Side-chain replacements in a minibinder directed at a polyketide cyclase

The target was a polyketide cyclase from Ktedonobacteraceae.

Target sequence: MPSLRLTADINGTRETIFDLLADLAHYDRWLPGSRVFGGMTQVSPVSPGVGTTYADGPMRGSITEFNPPERITFEQSMPLKALLLTGKLEVRVRYALEATGSDGQATHVMREVTFHLHGILGAAQPLVVSTIRRESGRLLEMIKRYVERGVI

Starting binder sequence: DELENLKADFWIHIVELSMLQKKPNPSRAEKEKLVSDMKANWEAAKAYQKSVGKPVPLVPAAEALYILTAKYFGLN

The two are predicted to dock like this:
């Protein structure tokens, strides 16, 4: 399965960043919409944890790893039908947060996206990489911008 | 990277098509916008191919997506 890993160094604690990532119902506070992210909806009404579910347009997902403040993993999928061709995109997003700097005041964030495009559309899998790279870079930039906003 | 952005947009058009095909009553305006965006992606891929002076597989792929989607929506 292909995977993409991006990192960012953010001037904020792991706890601050983890809480941002875990607060699925309020992603709109830090993550503007894009052509591939319309906004988190149908978020489970319970506290975040393994098994918390959500939607983003046709994408359906859940938290599958929840180890605050250091690791959170999402697994999500959507069915696809383009003209007469069918497929399914499965995506795993794994965050790892490592404390850096004096007294853990900064964080090294790793975002790893693993994906698989099933069905006859699977021939388009190399094209999915370009979209994932662009969106993953955007997400890390938005996290950084939001978290560092409070450090004036 | 221009080529990476063209590839990303091509994939996004496939996803947008999938969503539009599932919609119960898509407007003609929505269909026309998607097809227009696909055409623009194909034209940009052709320009990129010309600028690098060698075949770019995205060009025929983007052409096919544009033509077949326009035909599928009756916008020939």
């Amino acid at each position: 399965m292909p995977s993409l890993r991006l990192t960012a160094d953010i001037n904020g604690t792991r706890e601050t960043i983890f809480d941002l990532l875990a607060d699925l119902a309020h992603y709109d506070r830090w993550l503007p919409g894009s052509r591939v992210f319309g906004g988190m909806t149908q978020v489970s009404p319970v506290s975040p944890g393994v098994g918390t579910t959500y939607a983003d347009g046709p994408m359906r997902g859940s938290i599958t790893e929840f180890n605050p403040p250091e690791r959170i993993t999402f697994e999500q999928s959507m069915p696809l039908k383009a003209l007469l061709l069918t497929g399914k995109l499965e995506v795993r997003v794994r965050y790892a947060l490592e404390a850096t700097g004096s007294d853990g005041q900064a964080t090294h964030v790793m975002r790893e996206v693993t994906f698989h495009l099933h069905g006859i559309l699977g021939a388009a899998q190399p094209l999915v990489v370009s979209t994932i790279r662009r969106e993953s870079g955007r997400l890390l930039e938005m996290i950084k911008r939001y978290v560092e906003r409070g450090v004036i | 990277d221009e080529l990476e952005n063209l590839k990303a947009d091509f994939w996004i058009h496939i996803v947008e098509l999938s969503m539009l095909q599932k919609k119960p009553n898509p407007s003609r305006a929505e269909k026309e916008k998607l097809v227009s965006d696909m055409k623009a992606n194909w034209e940009a891929a052709k320009a990129y191919q010309k600028s690098v002076g060698k075949p770019v597989p995205l060009v025929p792929a983007a052409e096919a997506l544009y033509i077949l989607t326009a035909k599928y929506f009756g916008l020939n």

Nothing was measured in a laboratory: all structures were computed, and each effect was judged from the modelled interface.

The first trial changed binder alanine 8 to glycine and glutamate 16 to isoleucine, and was predicted to be very harmful. In the binder's first helix, Ala8 had rested against target Ser130 and Thr131, while Glu16 had formed a salt bridge with target Arg35. The variant could not be placed reliably on the target. Glycine tends to loosen a helix and isoleucine cannot pair with a charge, so either replacement may have been responsible. The starting design remained the current lead.

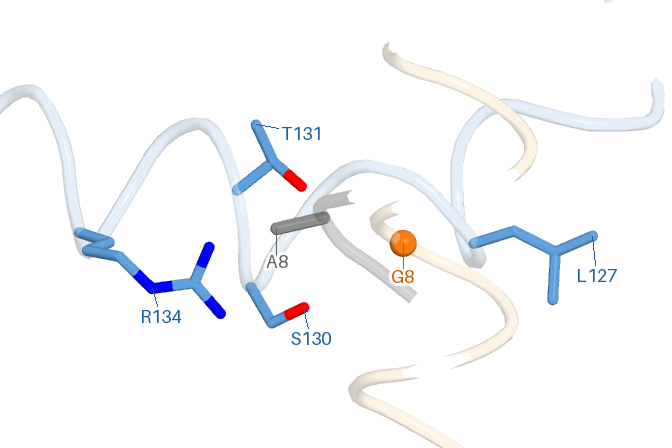
Alanine 8 to glycine near target Leu127, Ser130, Thr131 and Arg134, with the old side chain gray, the new one orange and target residues blue. The close-ups each come from a single predicted structure, whose polar contacts are dashed; the text goes by what most predictions agree on, which may be fewer bonds.

Changing methionine 19 to valine and tyrosine 72 to methionine was predicted to be harmless but brought no gain, and neither replacement was kept. Val19, in the first helix, still met target Pro58, and Met72, in the third, still met target Leu83. These nonpolar contacts apparently tolerated different shapes, although binder Asp9 lost its salt bridge to target Arg35.

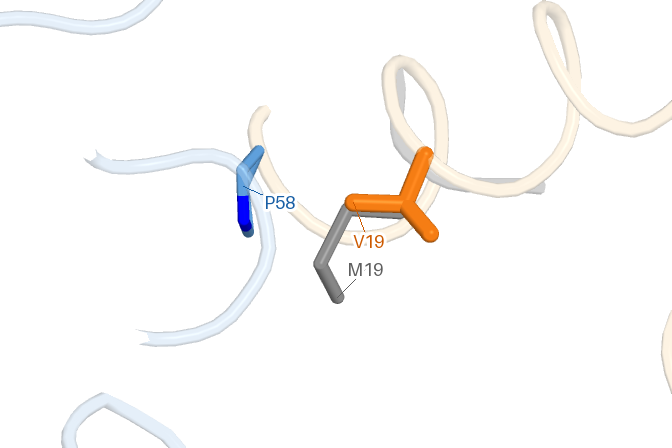
Methionine 19 to valine beside target Pro58.

Glutamine 21 to phenylalanine, late in the first helix, was predicted to be harmful and was dropped. Both side chains lay against target Ala82 and Leu83, but only glutamine hydrogen-bonded to the Leu83 backbone. This suggested that even beside a greasy target loop, a polar group serving the exposed backbone was worth more than an aromatic ring.

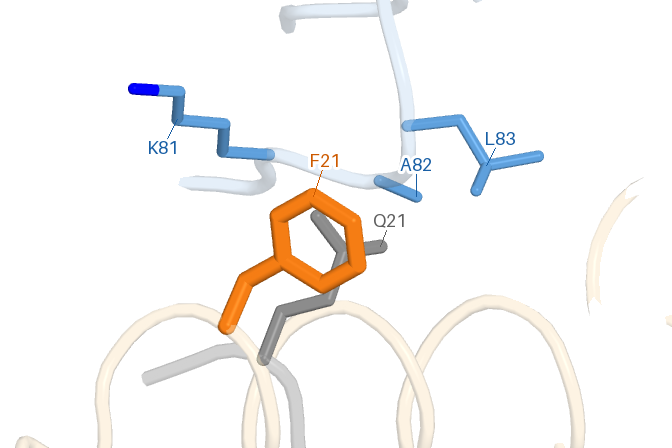
Glutamine 21 to phenylalanine beside target Lys81, Ala82 and Leu83.

The next trial, leucine 65 to phenylalanine in the third helix, was predicted to be helpful, and the variant became the current lead. Neither residue made lasting contact with the target, so the interface offered no explanation. The larger ring may have improved packing within the binder.

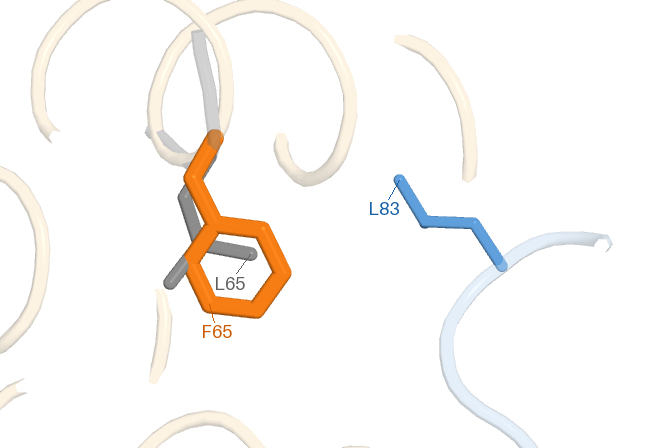
Leucine 65 to phenylalanine, with target Leu83 drawn.

For isoleucine 14 to phenylalanine, in the first helix, the predicted effect was harmful. Ile14 had only grazed target Ala82, Ala124 and Leu127, whereas Phe14 pressed against Ala82 and Leu121. Binder Ser18 and Gln21 also gained contacts with target Lys81. The added contacts did not account for the decline, though the rigid ring may have been awkward to accommodate. Ile14 was retained.

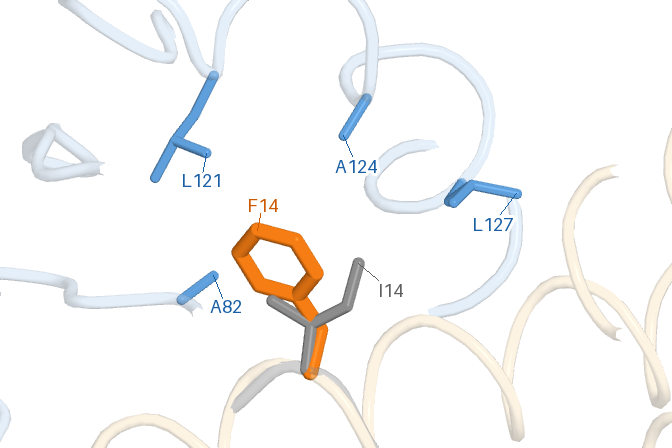
Isoleucine 14 to phenylalanine among target Ala82, Leu121, Ala124 and Leu127.

Isoleucine 14 to methionine, combined with serine 18 to glycine, was predicted to be severely harmful and was rejected. Met14 reached target Leu80 and Leu117, but Gly18 gave up serine's packing against Leu80 and Lys81 and its hydrogen bond to the Lys81 backbone. The binder shifted: its Phe10 and Trp11 found new nonpolar partners, while its Glu4, Asn5 and Lys7 lost their holds on target Arg133, Arg134 and Leu127, respectively. Ser18 may have helped to keep the helix in register, but the two replacements could not be separated.

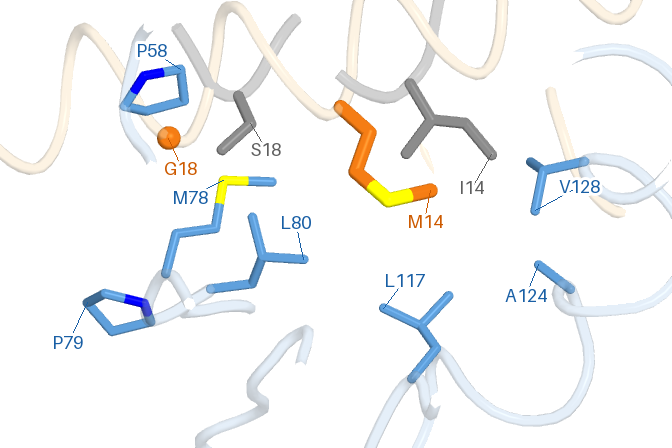
Isoleucine 14 to methionine and serine 18 to glycine near target Met78, Leu80, Leu117 and Ala124.

Returning to the third helix, phenylalanine 65 to serine was predicted to be harmful, even though binder Leu68 came into contact with target Leu83. Serine itself stayed clear of the target, as phenylalanine had. Together with the earlier gain over leucine, this implied that nonpolar bulk here supported the binder's own fold. Phe65 stayed.

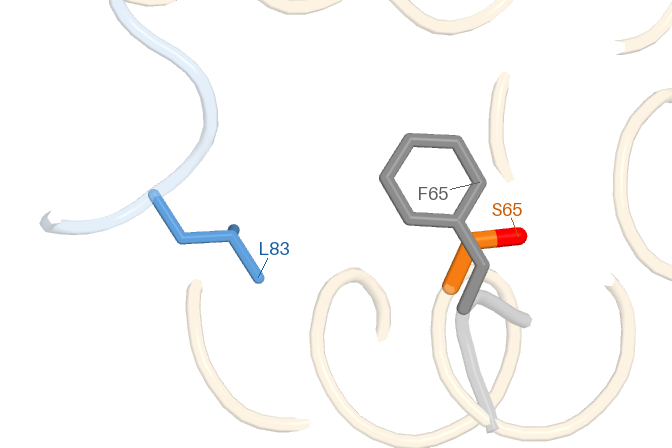
Phenylalanine 65 to serine, with target Leu83 drawn.

Histidine 13 to aspartate and proline 24 to lysine were together predicted to be helpful, and both entered the current lead. In the first helix, the hydrogen bond from His13 to target Arg35 became a salt bridge from Asp13. Position 24, in the following loop, had no persistent target contact in either form. Binder Asp37 also paired with Arg35, while binder Lys22 and Leu68 settled against target Pro79 and Leu83, respectively. Added negative charge around the arginine was a plausible cause, although the loop replacement may have contributed.

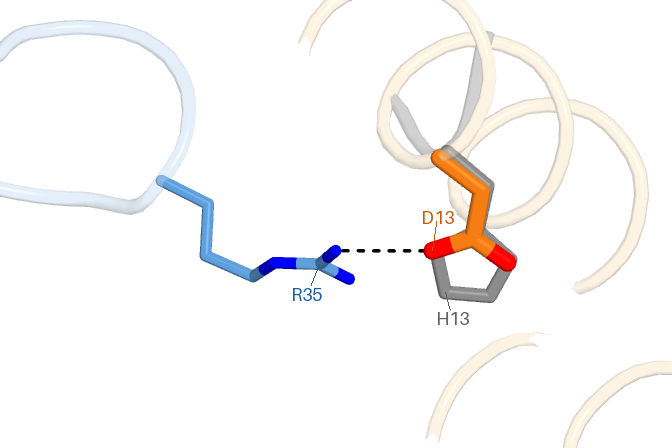
Histidine 13 to aspartate beside target Arg35.

Leucine 17 to glutamate with methionine 19 to tryptophan was predicted to be very harmful, and the pair was discarded. In the first helix, Leu17 had covered target Ala82 and Leu83, and Met19 had touched Pro58, but the variant had no dependable bound arrangement. A carboxylate would suit that nonpolar loop surface poorly, and tryptophan may have been too large beside the proline. The trial did not distinguish these explanations.

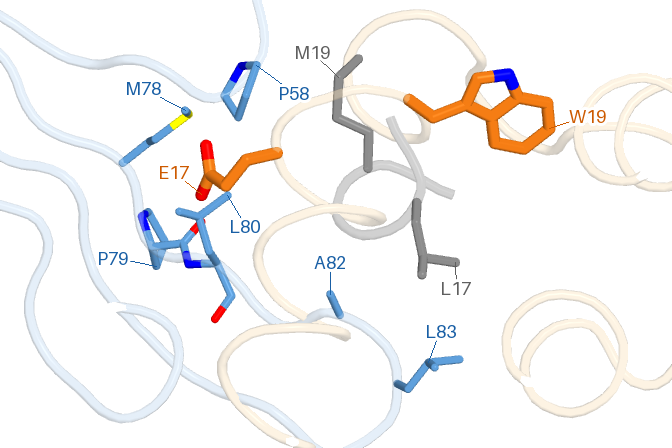
Leucine 17 to glutamate and methionine 19 to tryptophan, laid onto the earlier design's pose near target Pro58, Ala82 and Leu83.

Serine 27 to threonine was predicted to be neutral and was not adopted. Both small hydroxyl-bearing residues sat in a binder loop away from the target. Binder Lys22 ceased to lean on target Pro79, with no evident cost.

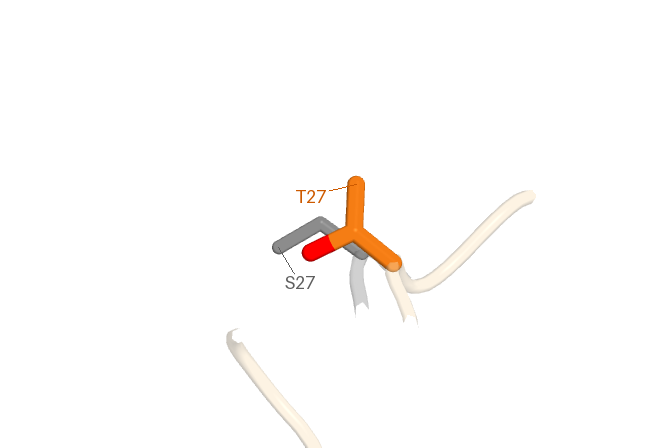
Serine 27 to threonine, with no target residue close enough to be drawn.

Phenylalanine 10 to aspartate, made alone, was predicted to be severely harmful. The ring had extended from the first helix onto target Leu127, and without it no convincing complex was obtained. A short, charged side chain presumably could neither cover the leucine nor shed its water cheaply beside it. The current lead kept Phe10.

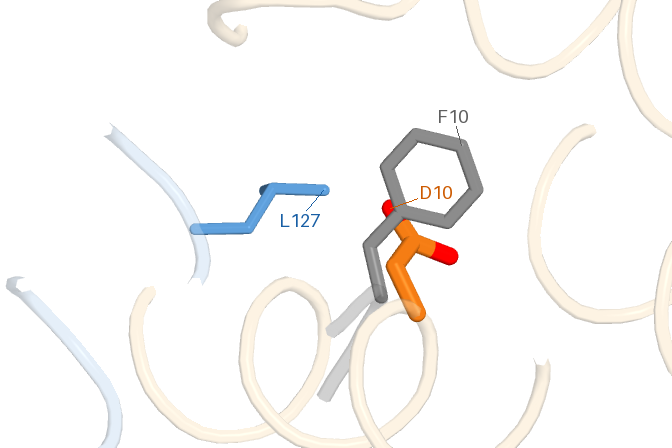
Phenylalanine 10 to aspartate beside target Leu127.

A harmful effect was predicted for alanine 8 to asparagine with methionine 19 to isoleucine, and both were set aside. Ile19 preserved the contact with target Pro58. Asn8 hydrogen-bonded to target Thr131 and met Arg134, but lacked alanine's close fit against Ser130 and Thr131. Binder Asp9 switched from target Arg134 to Arg35, binder Trp11 lost target Ala124, and binder Ile12 lost target Thr131. Since the similar valine had been tolerated at position 19, crowding at position 8 seemed the likelier cause, though it was not tested alone.

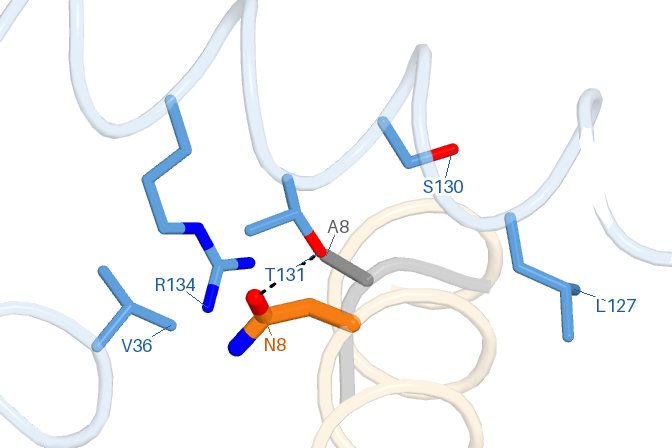
Alanine 8 to asparagine near target Ser130, Thr131 and Arg134.

Isoleucine 12 to phenylalanine and tyrosine 72 to tryptophan, tried together, were predicted to be harmful and were not carried forward. Phe12, in the first helix, kept isoleucine's contacts with target Arg35, Val36 and Thr131, and Trp72 extended from target Leu83 to Leu84. Binder Glu4 and Asp9 gained contacts, but the backbone hydrogen bond from binder Ala8 to target Thr131 disappeared, as did the binder's Lys22 packing and Asp37 salt bridge. One or both larger rings may have disturbed the seating of the helix.

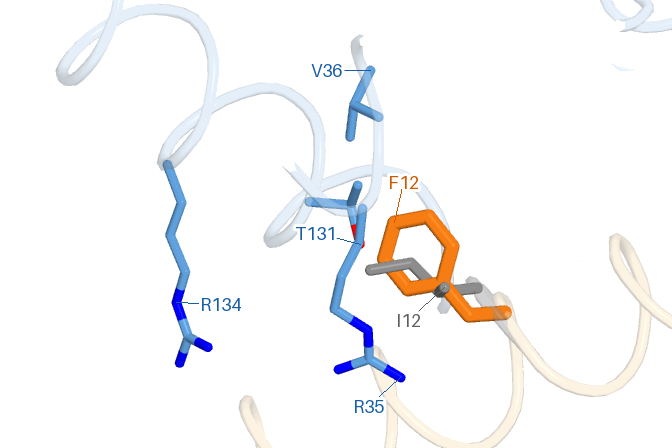
Isoleucine 12 to phenylalanine among target Arg35, Val36, Thr131 and Arg134.

Glutamate 16 to glutamine with methionine 19 to aspartate was predicted to be harmless, leaving the current lead unchanged. Gln16 held target Arg35 by a hydrogen bond in place of the salt bridge, Asp19 still lay against target Pro58, and binder Ser18 and Gln21 gained contacts with target Lys81. A neutral polar residue seemed adequate at position 16, perhaps because binder Asp13 already supplied a countercharge.

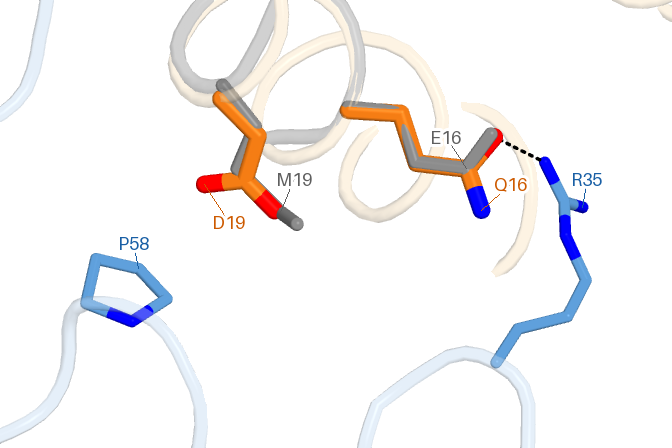
Glutamate 16 to glutamine and methionine 19 to aspartate, with target Arg35 and Pro58.

Near the start of the first helix, asparagine 5 to valine was predicted to be harmful and was abandoned. Asn5 had hydrogen-bonded to target Arg134, which valine merely brushed. Binder Ala8 and Asp9 picked up arginine contacts, but binder Ile12 and Lys22 parted from target Thr131 and Pro79, respectively. The lost hydrogen bond, and perhaps valine's poor fit to a helix, could explain the result.

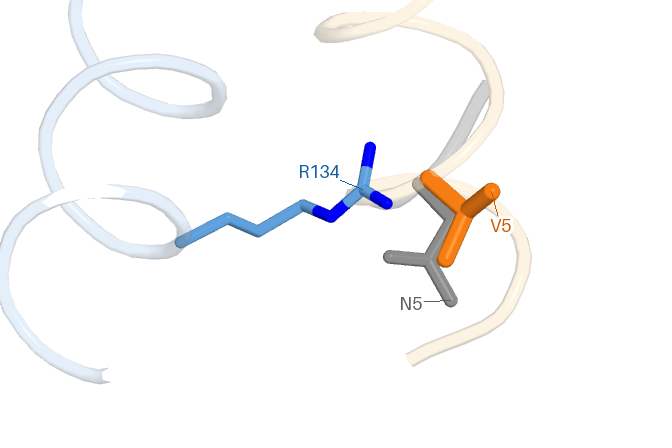
Asparagine 5 to valine beside target Arg134.

The combination of methionine 19 to glutamate and alanine 45 to isoleucine was predicted to be helpful and became the current lead. Glu19 lay against target Pro58 as methionine had, and position 45, in the second helix, remained out of contact with the target. Binder Gln21 gained packing against target Lys81, while binder Asp37 and Leu68 lost their links to target Arg35 and Leu83. These exchanges did not clearly explain the gain. Glutamate may have suited a partly exposed site, or isoleucine may have firmed up the helical bundle.

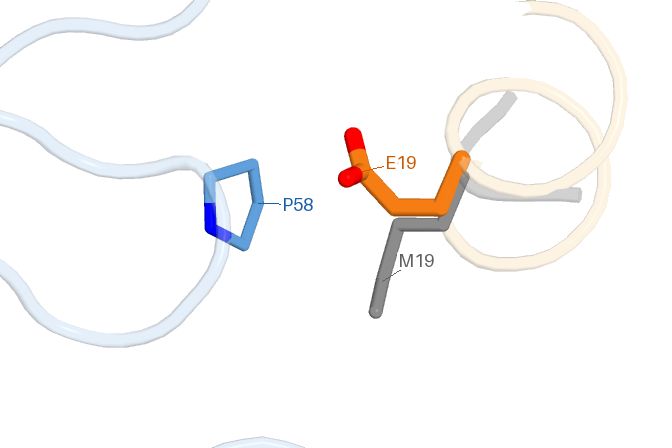
Methionine 19 to glutamate beside target Pro58.

Isoleucine 12 to arginine was predicted to be very harmful and was rejected. Ile12 had nestled against target Arg35, Val36 and Thr131, whereas the variant could not be positioned with any certainty. A long, positively charged side chain probably both spoiled this close fit and repelled target Arg35 and Arg134.

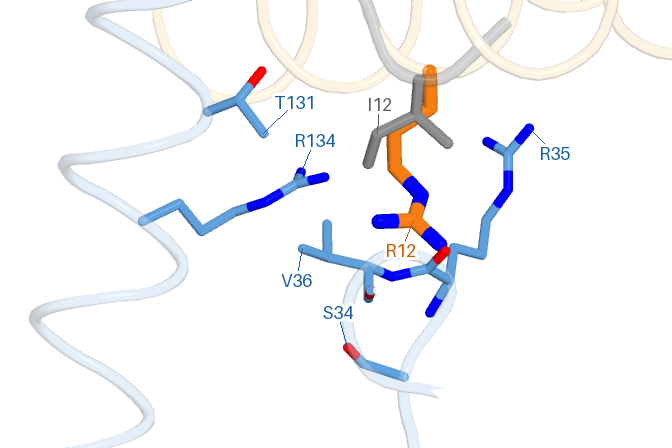
Isoleucine 12 to arginine, laid onto the earlier design's pose near target Arg35, Val36, Thr131 and Arg134.

Tryptophan 11 to phenylalanine with isoleucine 12 to threonine was predicted to be harmful, so both original residues stayed. Trp11 had reached from the first helix into a largely nonpolar patch formed by target Leu80, Leu117, Ala124, Leu127, Val128 and Thr131. The smaller ring lost Leu117 and Ala124 and met Met78 and Leu89 instead. Thr12 no longer reached target Thr131, and binder Ala8 lost its backbone hydrogen bond to that residue. New contacts from binder Val15 and Asp37 apparently did not make up for the reduced bulk at one or both positions.

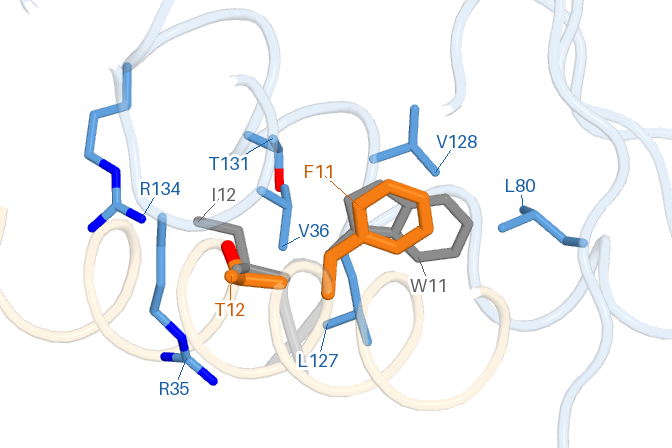
Tryptophan 11 to phenylalanine and isoleucine 12 to threonine among target Val36, Leu80, Leu127, Val128 and Thr131.

Valine 15 to isoleucine and aspartate 37 to proline were jointly predicted to be harmless, and with no gain they were not kept. Ile15, in the first helix, met target Met78 just as valine had, suggesting room for a slightly larger branched side chain. Asp37, in the second helix, had been only marginally in contact with target Arg35, so little was lost when proline made no contact.

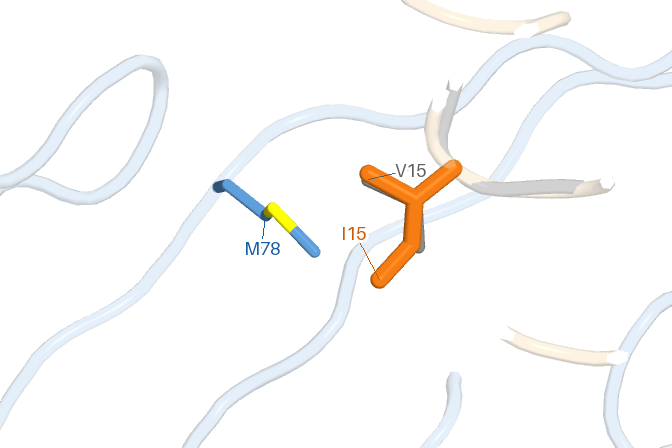
Valine 15 to isoleucine beside target Met78.

The best design overall carried histidine 13 to aspartate, methionine 19 to glutamate, proline 24 to lysine, alanine 45 to isoleucine and leucine 65 to phenylalanine. It was predicted to be far better than the starting design, and its interface was modelled with confidence.

Final binder sequence: DELENLKADFWIDIVELSELQKKKNPSRAEKEKLVSDMKANWEAIKAYQKSVGKPVPLVPAAEAFYILTAKYFGLN

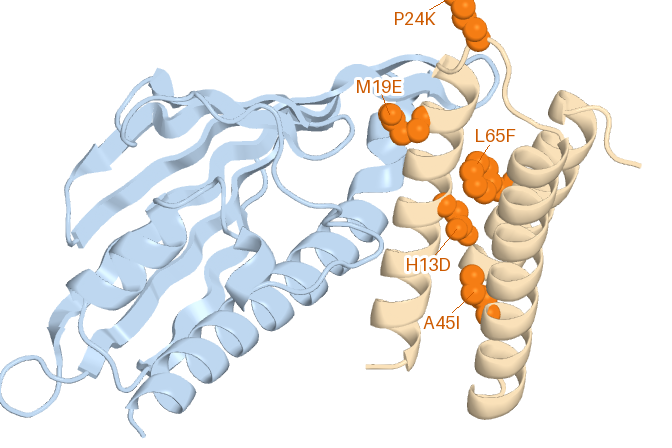
The final complex, with the target pale blue, the binder pale orange and side chains that differ from the start shown as orange spheres.

Taken together, the predictions favored a binder whose first helix carried nearly the whole interface. Its nonpolar centre consisted of Phe10 on target Leu127, Trp11 in the patch between target Leu80 and Val128, and Ile12 against target Val36 and Thr131. Alanine was preferred at position 8, close to the target helix, and valine or isoleucine served at position 15. Around this centre, the predictions favored acidic or hydrogen-bonding partners for the target's arginines: binder Glu4 for Arg133, Asn5 and Asp9 for Arg134, and Asp13 and Glu16 for Arg35. Further along, binder Ser18, Gln21 and Lys22 hydrogen-bonded to the target backbone between Pro79 and Leu83, while binder Leu17 and Tyr72 covered target Leu83. Position 19 accepted both nonpolar and acidic residues, and a large nonpolar residue was favored at position 65 despite lying off the interface.

The clearest predicted liabilities were an acid at position 10, a positive charge at position 12, an aromatic ring at position 14, and nonpolar replacements for the hydrogen-bonding residues at positions 5 and 21. Paired replacements gave less certain warnings against glycine at positions 8 and 18, added bulk at positions 8 and 12, smaller residues at positions 11 and 12, and charge at position 17. Throughout, the predictions favored a close fit with satisfied polar groups over simply adding contacts.